# Reshaping a minibinder for a Staphylococcus regulator

The target is a regulator protein from Staphylococcus, possibly just one domain of it, and the surface the binder covers is built from helices and nearby loops. Leucines, isoleucines and tyrosines lie there among polar and charged side chains. The binder, a 68-residue miniprotein with two helices, starts with its second helix laid across this surface.

Target sequence: MNINTRIRLVLGCYSLVKTVNESLRYAYHMNMQQFKILLFIKDYSTAHERPLTIQTLVIKEHCNKAMMLKYLAQLYAMHWISKKRNPNDQRRLIIYMTKIQHKKIEHLLQEIKKIIANYDIDAKLDLHCHFKLKEFMDVKVLHDDFELTSLHDSIHLDELFILGLIYLYPNAYNMAQLKYVIEQHNMYITPLIKSLVDKKYIYKERCRTDERQIRIGIKTDKLSQVKLLFNECYNTIVNHLELTHI

Starting binder: SKKKKKKLKKLKKKLKKLKKMKKKLEKKKKKNKKSGGDPSKLNSKLFEVISKINRIRFIIIVYEPPDD

Predicted complex (target, then binder):
Amino acid sequence: MNINTRIRLVLGCYSLVKTVNESLRYAYHMNMQQFKILLFIKDYSTAHERPLTIQTLVIKEHCNKAMMLKYLAQLYAMHWISKKRNPNDQRRLIIYMTKIQHKKIEHLLQEIKKIIANYDIDAKLDLHCHFKLKEFMDVKVLHDDFELTSLHDSIHLDELFILGLIYLYPNAYNMAQLKYVIEQHNMYITPLIKSLVDKKYIYKERCRTDERQIRIGIKTDKLSQVKLLFNECYNTIVNHLELTHI
Amino acid sequence: SKKKKKKLKKLKKKLKKLKKMKKKLEKKKKKNKKSGGDPSKLNSKLFEVISKINRIRFIIIVYEPPDD
Repeated sequence: MNINTRIRLVLGCYSLVKTVNESLRYAYHMNMQQFKILLFIKDYSTAHERPLTIQTLVIKEHCNKAMMLKYLAQLYAMHWISKKRNPNDQRRLIIYMTKIQHKKIEHLLQEIKKIIANYDIDAKLDLHCHFKLKEFMDVKVLHDDFELTSLHDSIHLDELFILGLIYLYPNAYNMAQLKYVIEQHNMYITPLIKSLVDKKYIYKERCRTDERQIRIGIKTDKLSQVKLLFNECYNTIVNHLELTHI
Repeated sequence: SKKKKKKLKKLKKKLKKLKKMKKKLEKKKKKNKKSGGDPSKLNSKLFEVISKINRIRFIIIVYEPPDD
């Protein structure tokens, strides 16, 4: 497989996770863990006659109790879930969804599925693959887990995204173009470029014909290492998502 | 190429329009909250607009880079 195809898949997976997270955060004030909890509550209420307790949620979602209580309080305040006292033990709470709340999460689920289905990457993803991809991206242990210890510096996933862009299109971007096209509020491109220069992965040089333009490139002696980083990240994603390597 | 420049200009123009729409929706959402209104349609539209912004951004960055 061409290295550029692998880089595009890695960049696409990164962008998809960021897109879903940003859409949830800005539109619904919800992080991905809260969405996963909400989806579990929805599925539990349709599959089980027994009441859903906080203890069951803590066990099934592998989330500590304090964090679970915080997430449930936020979901309740935003009217995604309901609670009532256990009729047999008034000190215990039962978590449930009304019909209206169930329709709300079904609509949100369809909005997320639409994003995943329409994202332009080389692999067909579904919601299950998206949760696996989000877990991978949150655990940012690629360099630690895949024997990238031969690198002197760890590479942040945002830094890897910039490296991939520069690798795919050498000499296509100056600093202003890169900032204009890809800047997001939660990605501060200037500190990331500084970090990559300090780690000796990239260079900056002024254009001789227009010194206002600063050209950015990967140092020649780092090209093999960048290729290795993307091959390892690609293999991790493909294996984690159980995709075919063809 | 001339064809690639034209496609890129259309994408950048659409991105500008979507960013303006996002700002309008955020203002409408603040106003709706102040009056105690139901945010459901505004949340759904904002979700859609954000996702379209990020998809176009990805296309521009990865598949349709600017010519130099």

Nothing here comes from experiment: the structures and the effects on binding are all computed predictions. In each round, a script makes one or more substitutions in the best design so far. Substituted residues always belong to the binder, and their partners are labelled as the target's.

Round 1. Tyrosine goes in place of Lys16 in the first helix, and arginine in place of Tyr63 in the second. Lys16 has no steady target contact, while Tyr63 rests against target Arg8. Predicted binding is about the same, so the starting design stays. Tyr16 finds no partner, and Arg63 forms a salt bridge with target Asp120 and a hydrogen bond to its backbone, perhaps an even trade for the old contact.

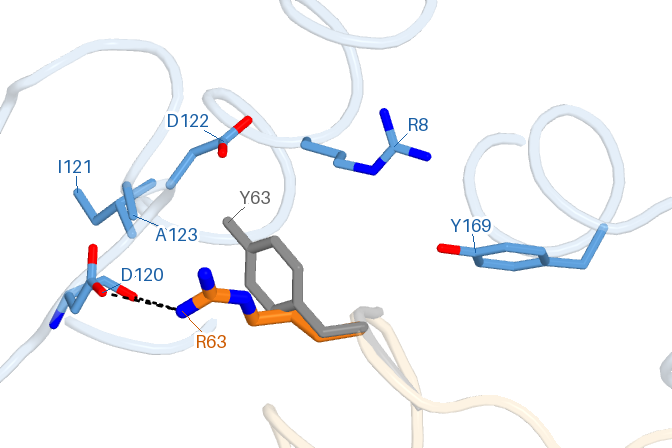
Arginine (orange) in place of binder Tyr63 (gray), with target residues including Arg8 and Asp120 in blue. Dashes in these pictures mark polar contacts in a single prediction; the text goes by what most predictions agree on, which may be fewer bonds.

Round 2. The binder takes glutamine in place of Lys29, which hydrogen-bonds to the backbone of target Ala27, and serine in place of Ile50, which lies against target Glu22, Ser23 and Tyr26. The pair leaves predicted binding essentially unchanged and is dropped. Gln29 keeps the bond and adds one to target His29, while Ser50 touches only target Ser23. A gain on the first helix may offset a loss on the second.

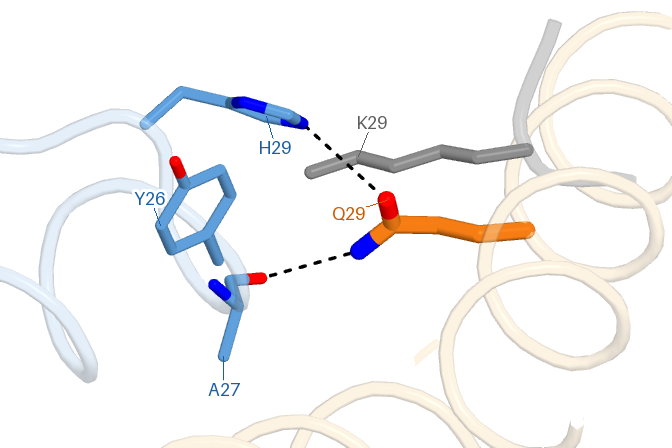
Glutamine in place of Lys29, with target Tyr26, Ala27 and His29.

Round 3. Midway along the second helix, methionine goes in place of Asn54, which touches target Thr19 and hydrogen-bonds to target Glu22. This is predicted to boost binding greatly, and it becomes the best design so far. Met54 gives up the hydrogen bond but nestles among target Lys18, Thr19, Glu22 and His185. Even charged side chains have nonpolar stems, and a long, flexible methionine probably covers them better than a short amide can.

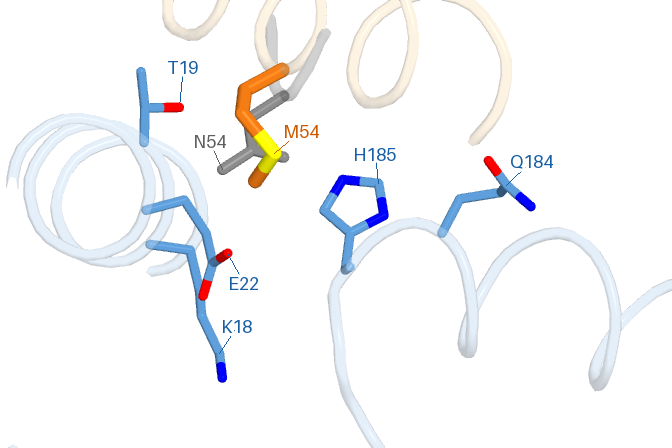
Methionine in place of Asn54, with target Lys18, Thr19, Glu22 and His185.

Round 4. Valine goes in place of Ile50, now touching target Ser23 and Tyr26, and leucine in place of Val62, whose backbone hydrogen-bonds to target Tyr169. The result is a predicted gain, and both are carried forward. Val50 adds contact with target Glu22, while Leu62 keeps the backbone bond and reaches target Leu11 and Phe161. Binder Arg55 also gains a salt bridge to target Asp120. Leucine plausibly fills a hydrophobic patch better, though neither substitution can be credited alone.

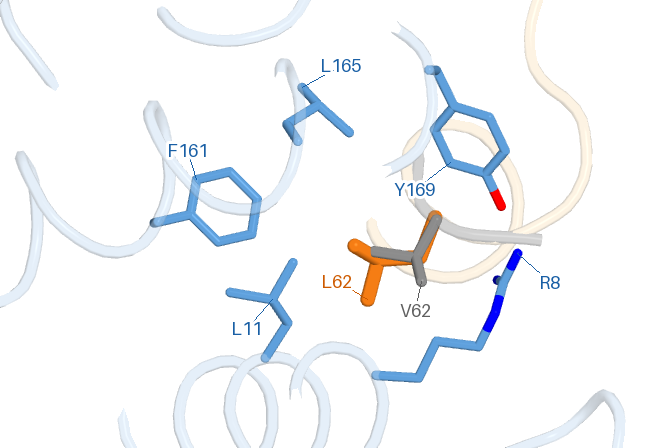
Leucine in place of Val62, with target Leu11, Phe161 and Tyr169.

Round 5. On the first helix, glutamine goes in place of Lys22, which leans on target Tyr26. Predicted binding holds level, and lysine stays. Gln22 only grazes the ring, suggesting that this contact contributes little.

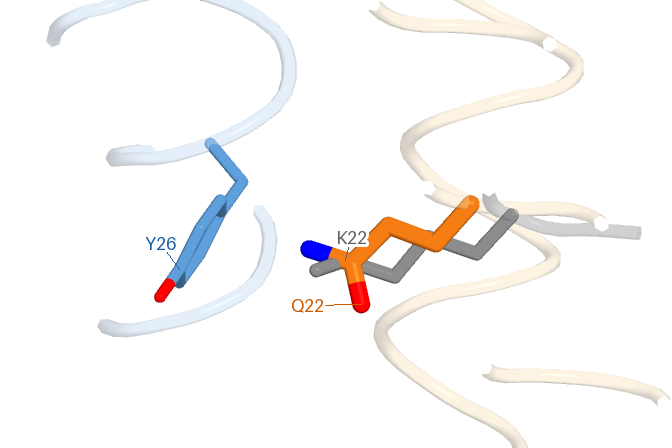
Glutamine in place of Lys22, with target Tyr26.

Round 6. Alanine is tried in place of Val50, which sits against target Glu22, Ser23 and Tyr26. It is predicted to diminish binding and is set aside. Ala50 no longer reaches target Glu22, and the salt bridge from binder Arg55 disappears. A lone methyl group seems too small to fill this spot in the current design.

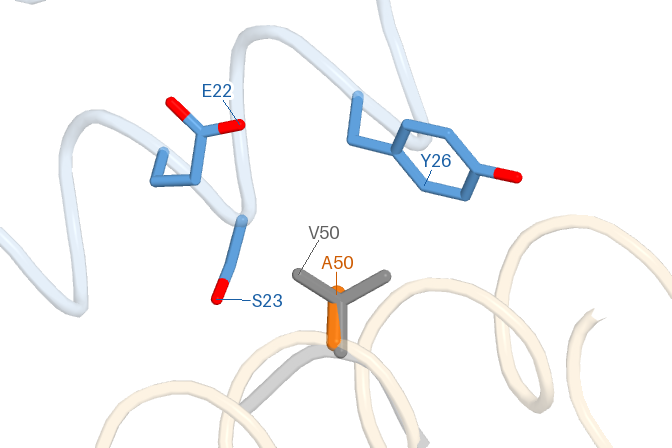
Alanine in place of Val50, with target Glu22, Ser23 and Tyr26.

Round 7. Alanine goes in place of Arg57, a second-helix residue that lies along target Gln184 and His185 and hydrogen-bonds to the former's backbone. A predicted loss follows, so arginine stays. Ala57 retains only a contact with target Gln184, and binder Phe58 slips away from target Tyr14 and Lys18. Arginine's reach may help seat this whole stretch of helix.

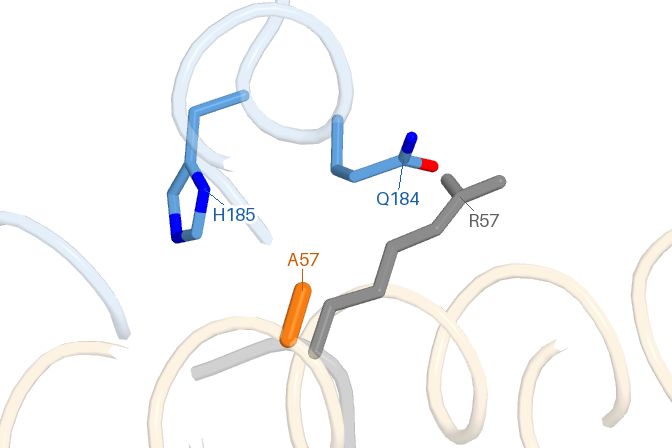
Alanine in place of Arg57, with target Gln184 and His185.

Round 8. Tyrosine goes in place of Arg55, which meets a target loop at Tyr119 and Asp120, forming a salt bridge with the aspartate and a hydrogen bond to its backbone. The substitution is predicted to diminish binding and is not kept. Tyr55 preserves everything except the salt bridge, which points to charge pairing as arginine's likely advantage.

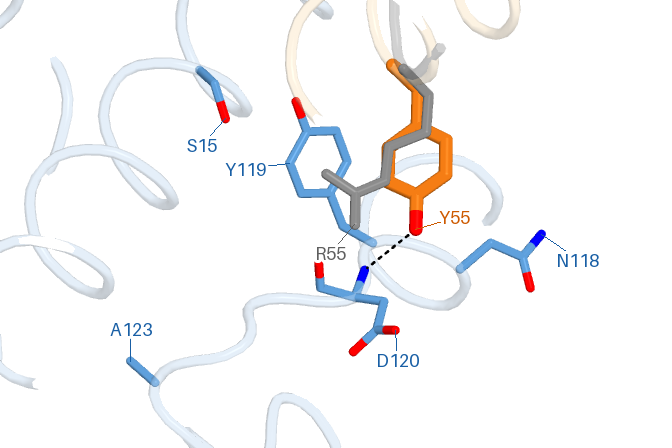
Tyrosine in place of Arg55, with target Tyr119 and Asp120.

Round 9. Lysine in place of Glu48, a second-helix residue with no steady target partner, accompanies tyrosine in place of Arg55, the partner of target Tyr119 and Asp120. Together they bring a predicted loss, and neither is retained. Lys48 touches target Glu111 without forming a salt bridge, and Tyr55 again cannot pair its charge with the aspartate, having none. The new contact apparently does not compensate.

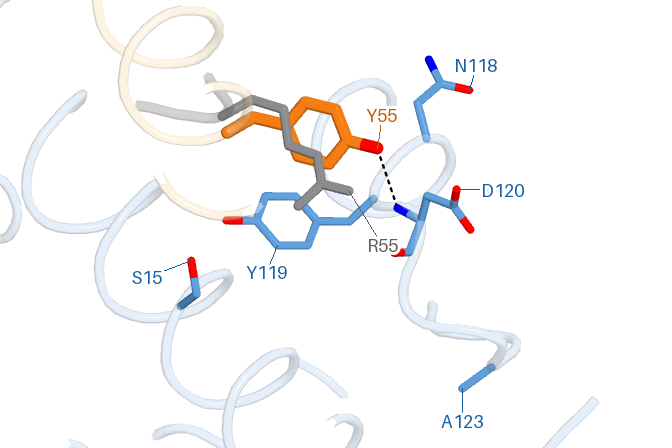
Tyrosine in place of Arg55, with target Asn118, Tyr119 and Asp120.

Round 10. Early in the second helix, tryptophan goes in place of Ser40, which makes no lasting target contact. Threonine also goes in place of Arg57, the neighbour of target Gln184 and His185. The combination is predicted to diminish binding and is discarded. Trp40 spreads over target Tyr28, Trp80, Lys104 and His107. Thr57 keeps both neighbours but loses the backbone hydrogen bond, and binder Arg55 loses its salt bridge. Shortening residue 57 may be the cost, as in round 7, but tryptophan's own effect is unknown.

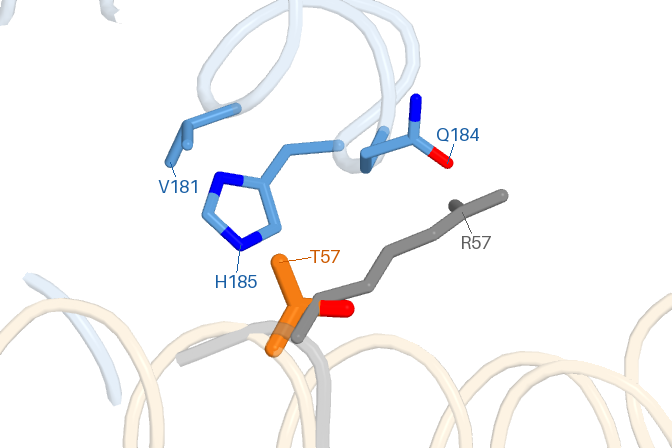
Threonine in place of Arg57, with target Val181, Gln184 and His185.

Round 11. Phenylalanine goes in place of Leu46, which touches target Ala27 from the second helix. The predicted loss is large, and leucine stays. Phe46 contacts target Tyr26 as well as Ala27, while distant binder Pro65 parts from target Tyr173. The rigid ring might shift the helix, but the contacts do not readily explain so big a drop.

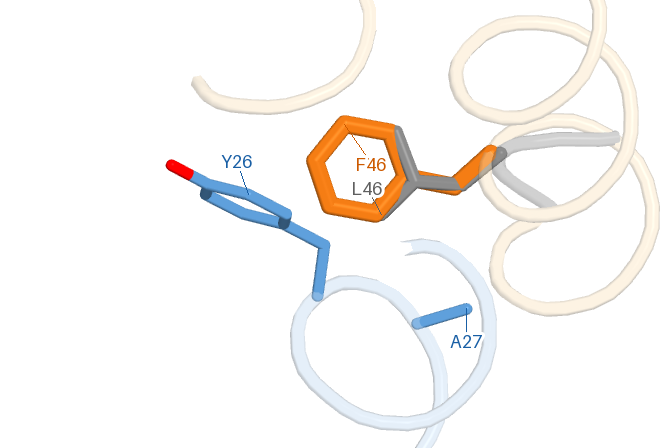
Phenylalanine in place of Leu46, with target Tyr26 and Ala27.

Round 12. Leucine goes in place of Val50, beside target Glu22, Ser23 and Tyr26, and arginine in place of Tyr63. By now Tyr63 lies along the target loop from Ile121 to Lys124, hydrogen-bonding to its backbone and to Asp122. The pair is predicted to diminish binding sharply and is rejected. Leu50 loses target Glu22. Arg63 forms salt bridges with target Asp120 and Asp122, but the ring's close fit is gone, as is the salt bridge from binder Arg55. The arginines may compete for target Asp120, although either substitution could be responsible.

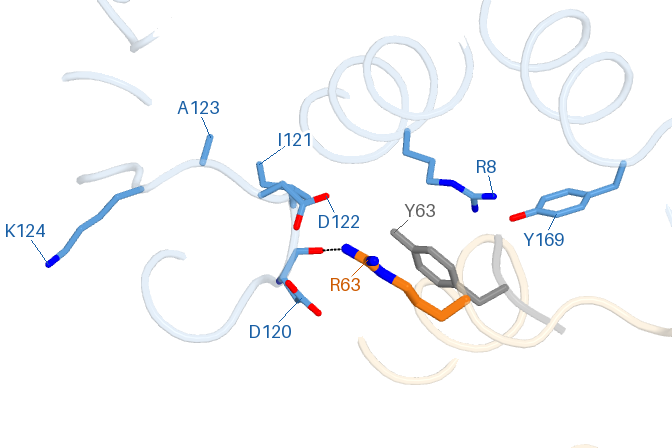
Arginine in place of Tyr63, with the target's Asp120 through Lys124.

Round 13. Asparagine goes in place of Phe47, whose ring extends from the second helix among target Ser23, Leu24, Ala27, Tyr28, Glu111, Ile112 and Ile115. A large predicted loss results, so phenylalanine remains. Asn47 hydrogen-bonds to target Ser23 and otherwise touches only target Ile115. A small polar group probably leaves this largely hydrophobic pocket unfilled.

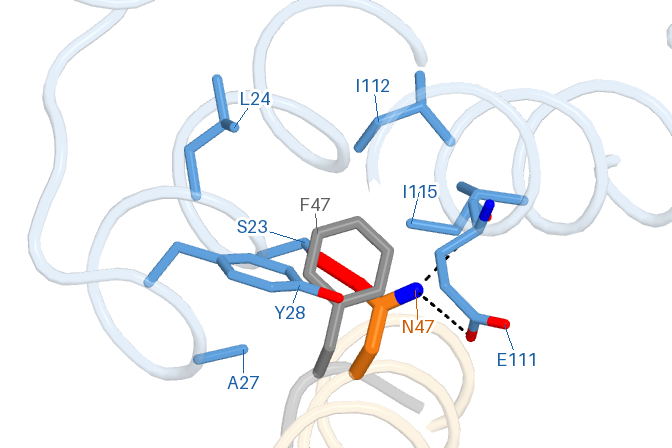
Asparagine in place of Phe47, with target Ser23, Leu24, Tyr28, Ile112 and Ile115.

Round 14. The binder receives asparagine in place of Leu46, the residue resting on target Ala27. This is predicted to diminish binding and is not adopted. Like phenylalanine before it, Asn46 touches target Tyr26 and Ala27 while binder Pro65 loses target Tyr173. With both an aromatic and a polar replacement faring worse, leucine's shape and nonpolar character may each matter.

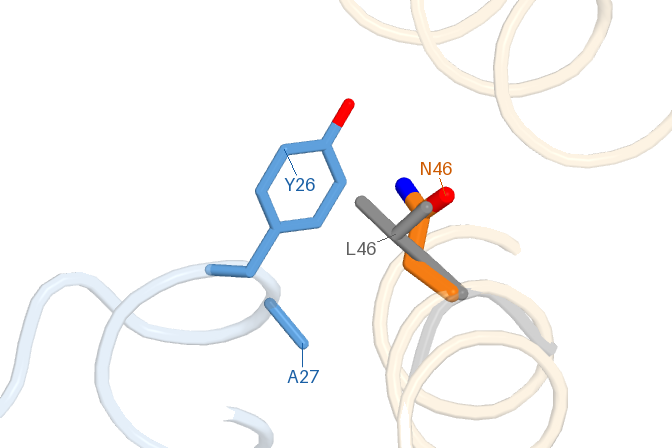
Asparagine in place of Leu46, with target Tyr26 and Ala27.

Round 15. Tryptophan goes in place of Arg57, next to target Gln184 and His185, and valine in place of Ile61, a helical turn further on. Ile61 touches target Phe161, Leu165 and Val181, and its backbone hydrogen-bonds to target Tyr173. Predicted binding hardly moves, and the best design so far stands. Val61 keeps the same contacts, while Trp57 lies against target Phe161, Val181, Ile182 and His185 and hydrogen-bonds to the Val181 backbone. A large ring may replace what arginine provides where shorter side chains cannot.

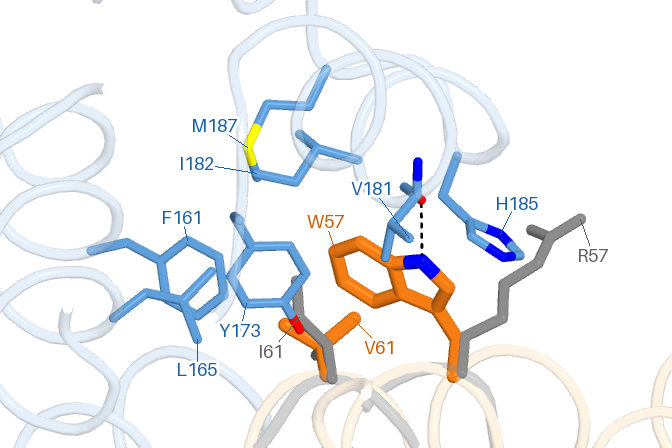
Tryptophan in place of Arg57 and valine in place of Ile61, with target Phe161, Leu165, Val181 and His185.

Round 16. Alanine goes in place of Ser51, a second-helix residue that touches target Ile115 and hydrogen-bonds through its backbone to target Ser23. There is no appreciable predicted change, and serine stays. Ala51 preserves both interactions, so the hydroxyl appears dispensable.

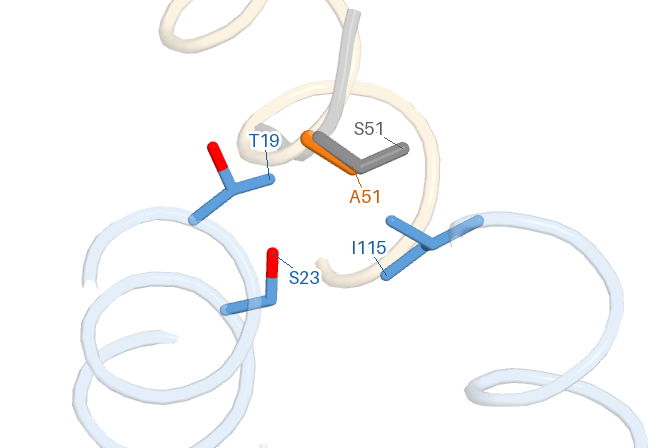
Alanine in place of Ser51, with target Thr19, Ser23 and Ile115.

The best design overall comes from round 4, with valine in place of Ile50, methionine in place of Asn54 and leucine in place of Val62. It shows a large predicted gain over the start, and its interface is modelled with confidence.

Final binder: SKKKKKKLKKLKKKLKKLKKMKKKLEKKKKKNKKSGGDPSKLNSKLFEVVSKIMRIRFIIILYEPPDD

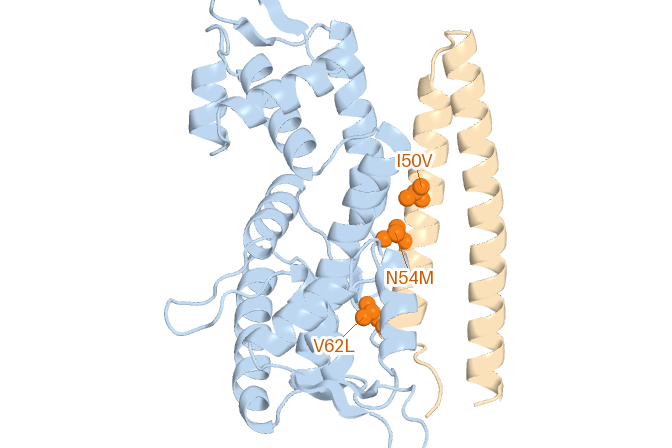
The final complex, with the target in pale blue, the binder in pale orange and the side chains that differ from the start as orange spheres.

Against this target, the predictions favor a helix with a well-fitted nonpolar face. On the binder, that means an aromatic ring at 47 for the pocket around target Leu24 and Ile112, leucine at 46, and methionine at 54 to reach target Lys18 and His185. Valine at 50 and leucine at 62 are favored as a pair, with aliphatic side chains at 61 and 62 covering the patch around target Phe161. Binder Phe58 also sits in the interface, though no round tests it.

Around that face, the predictions favor a positive charge at 55 for target Asp120, a long side chain at 57 that can hydrogen-bond to the target backbone, and probably tyrosine at 63. Binder positions 22 and 51 tolerate the mild changes tried. The substitutions to avoid are a small polar residue at 47, phenylalanine or asparagine at 46, alanine at 50 or 57, tyrosine at 55, and leucine at 50 combined with arginine at 63. Extra contacts alone do not ensure a predicted gain, especially when established ones are lost along the way.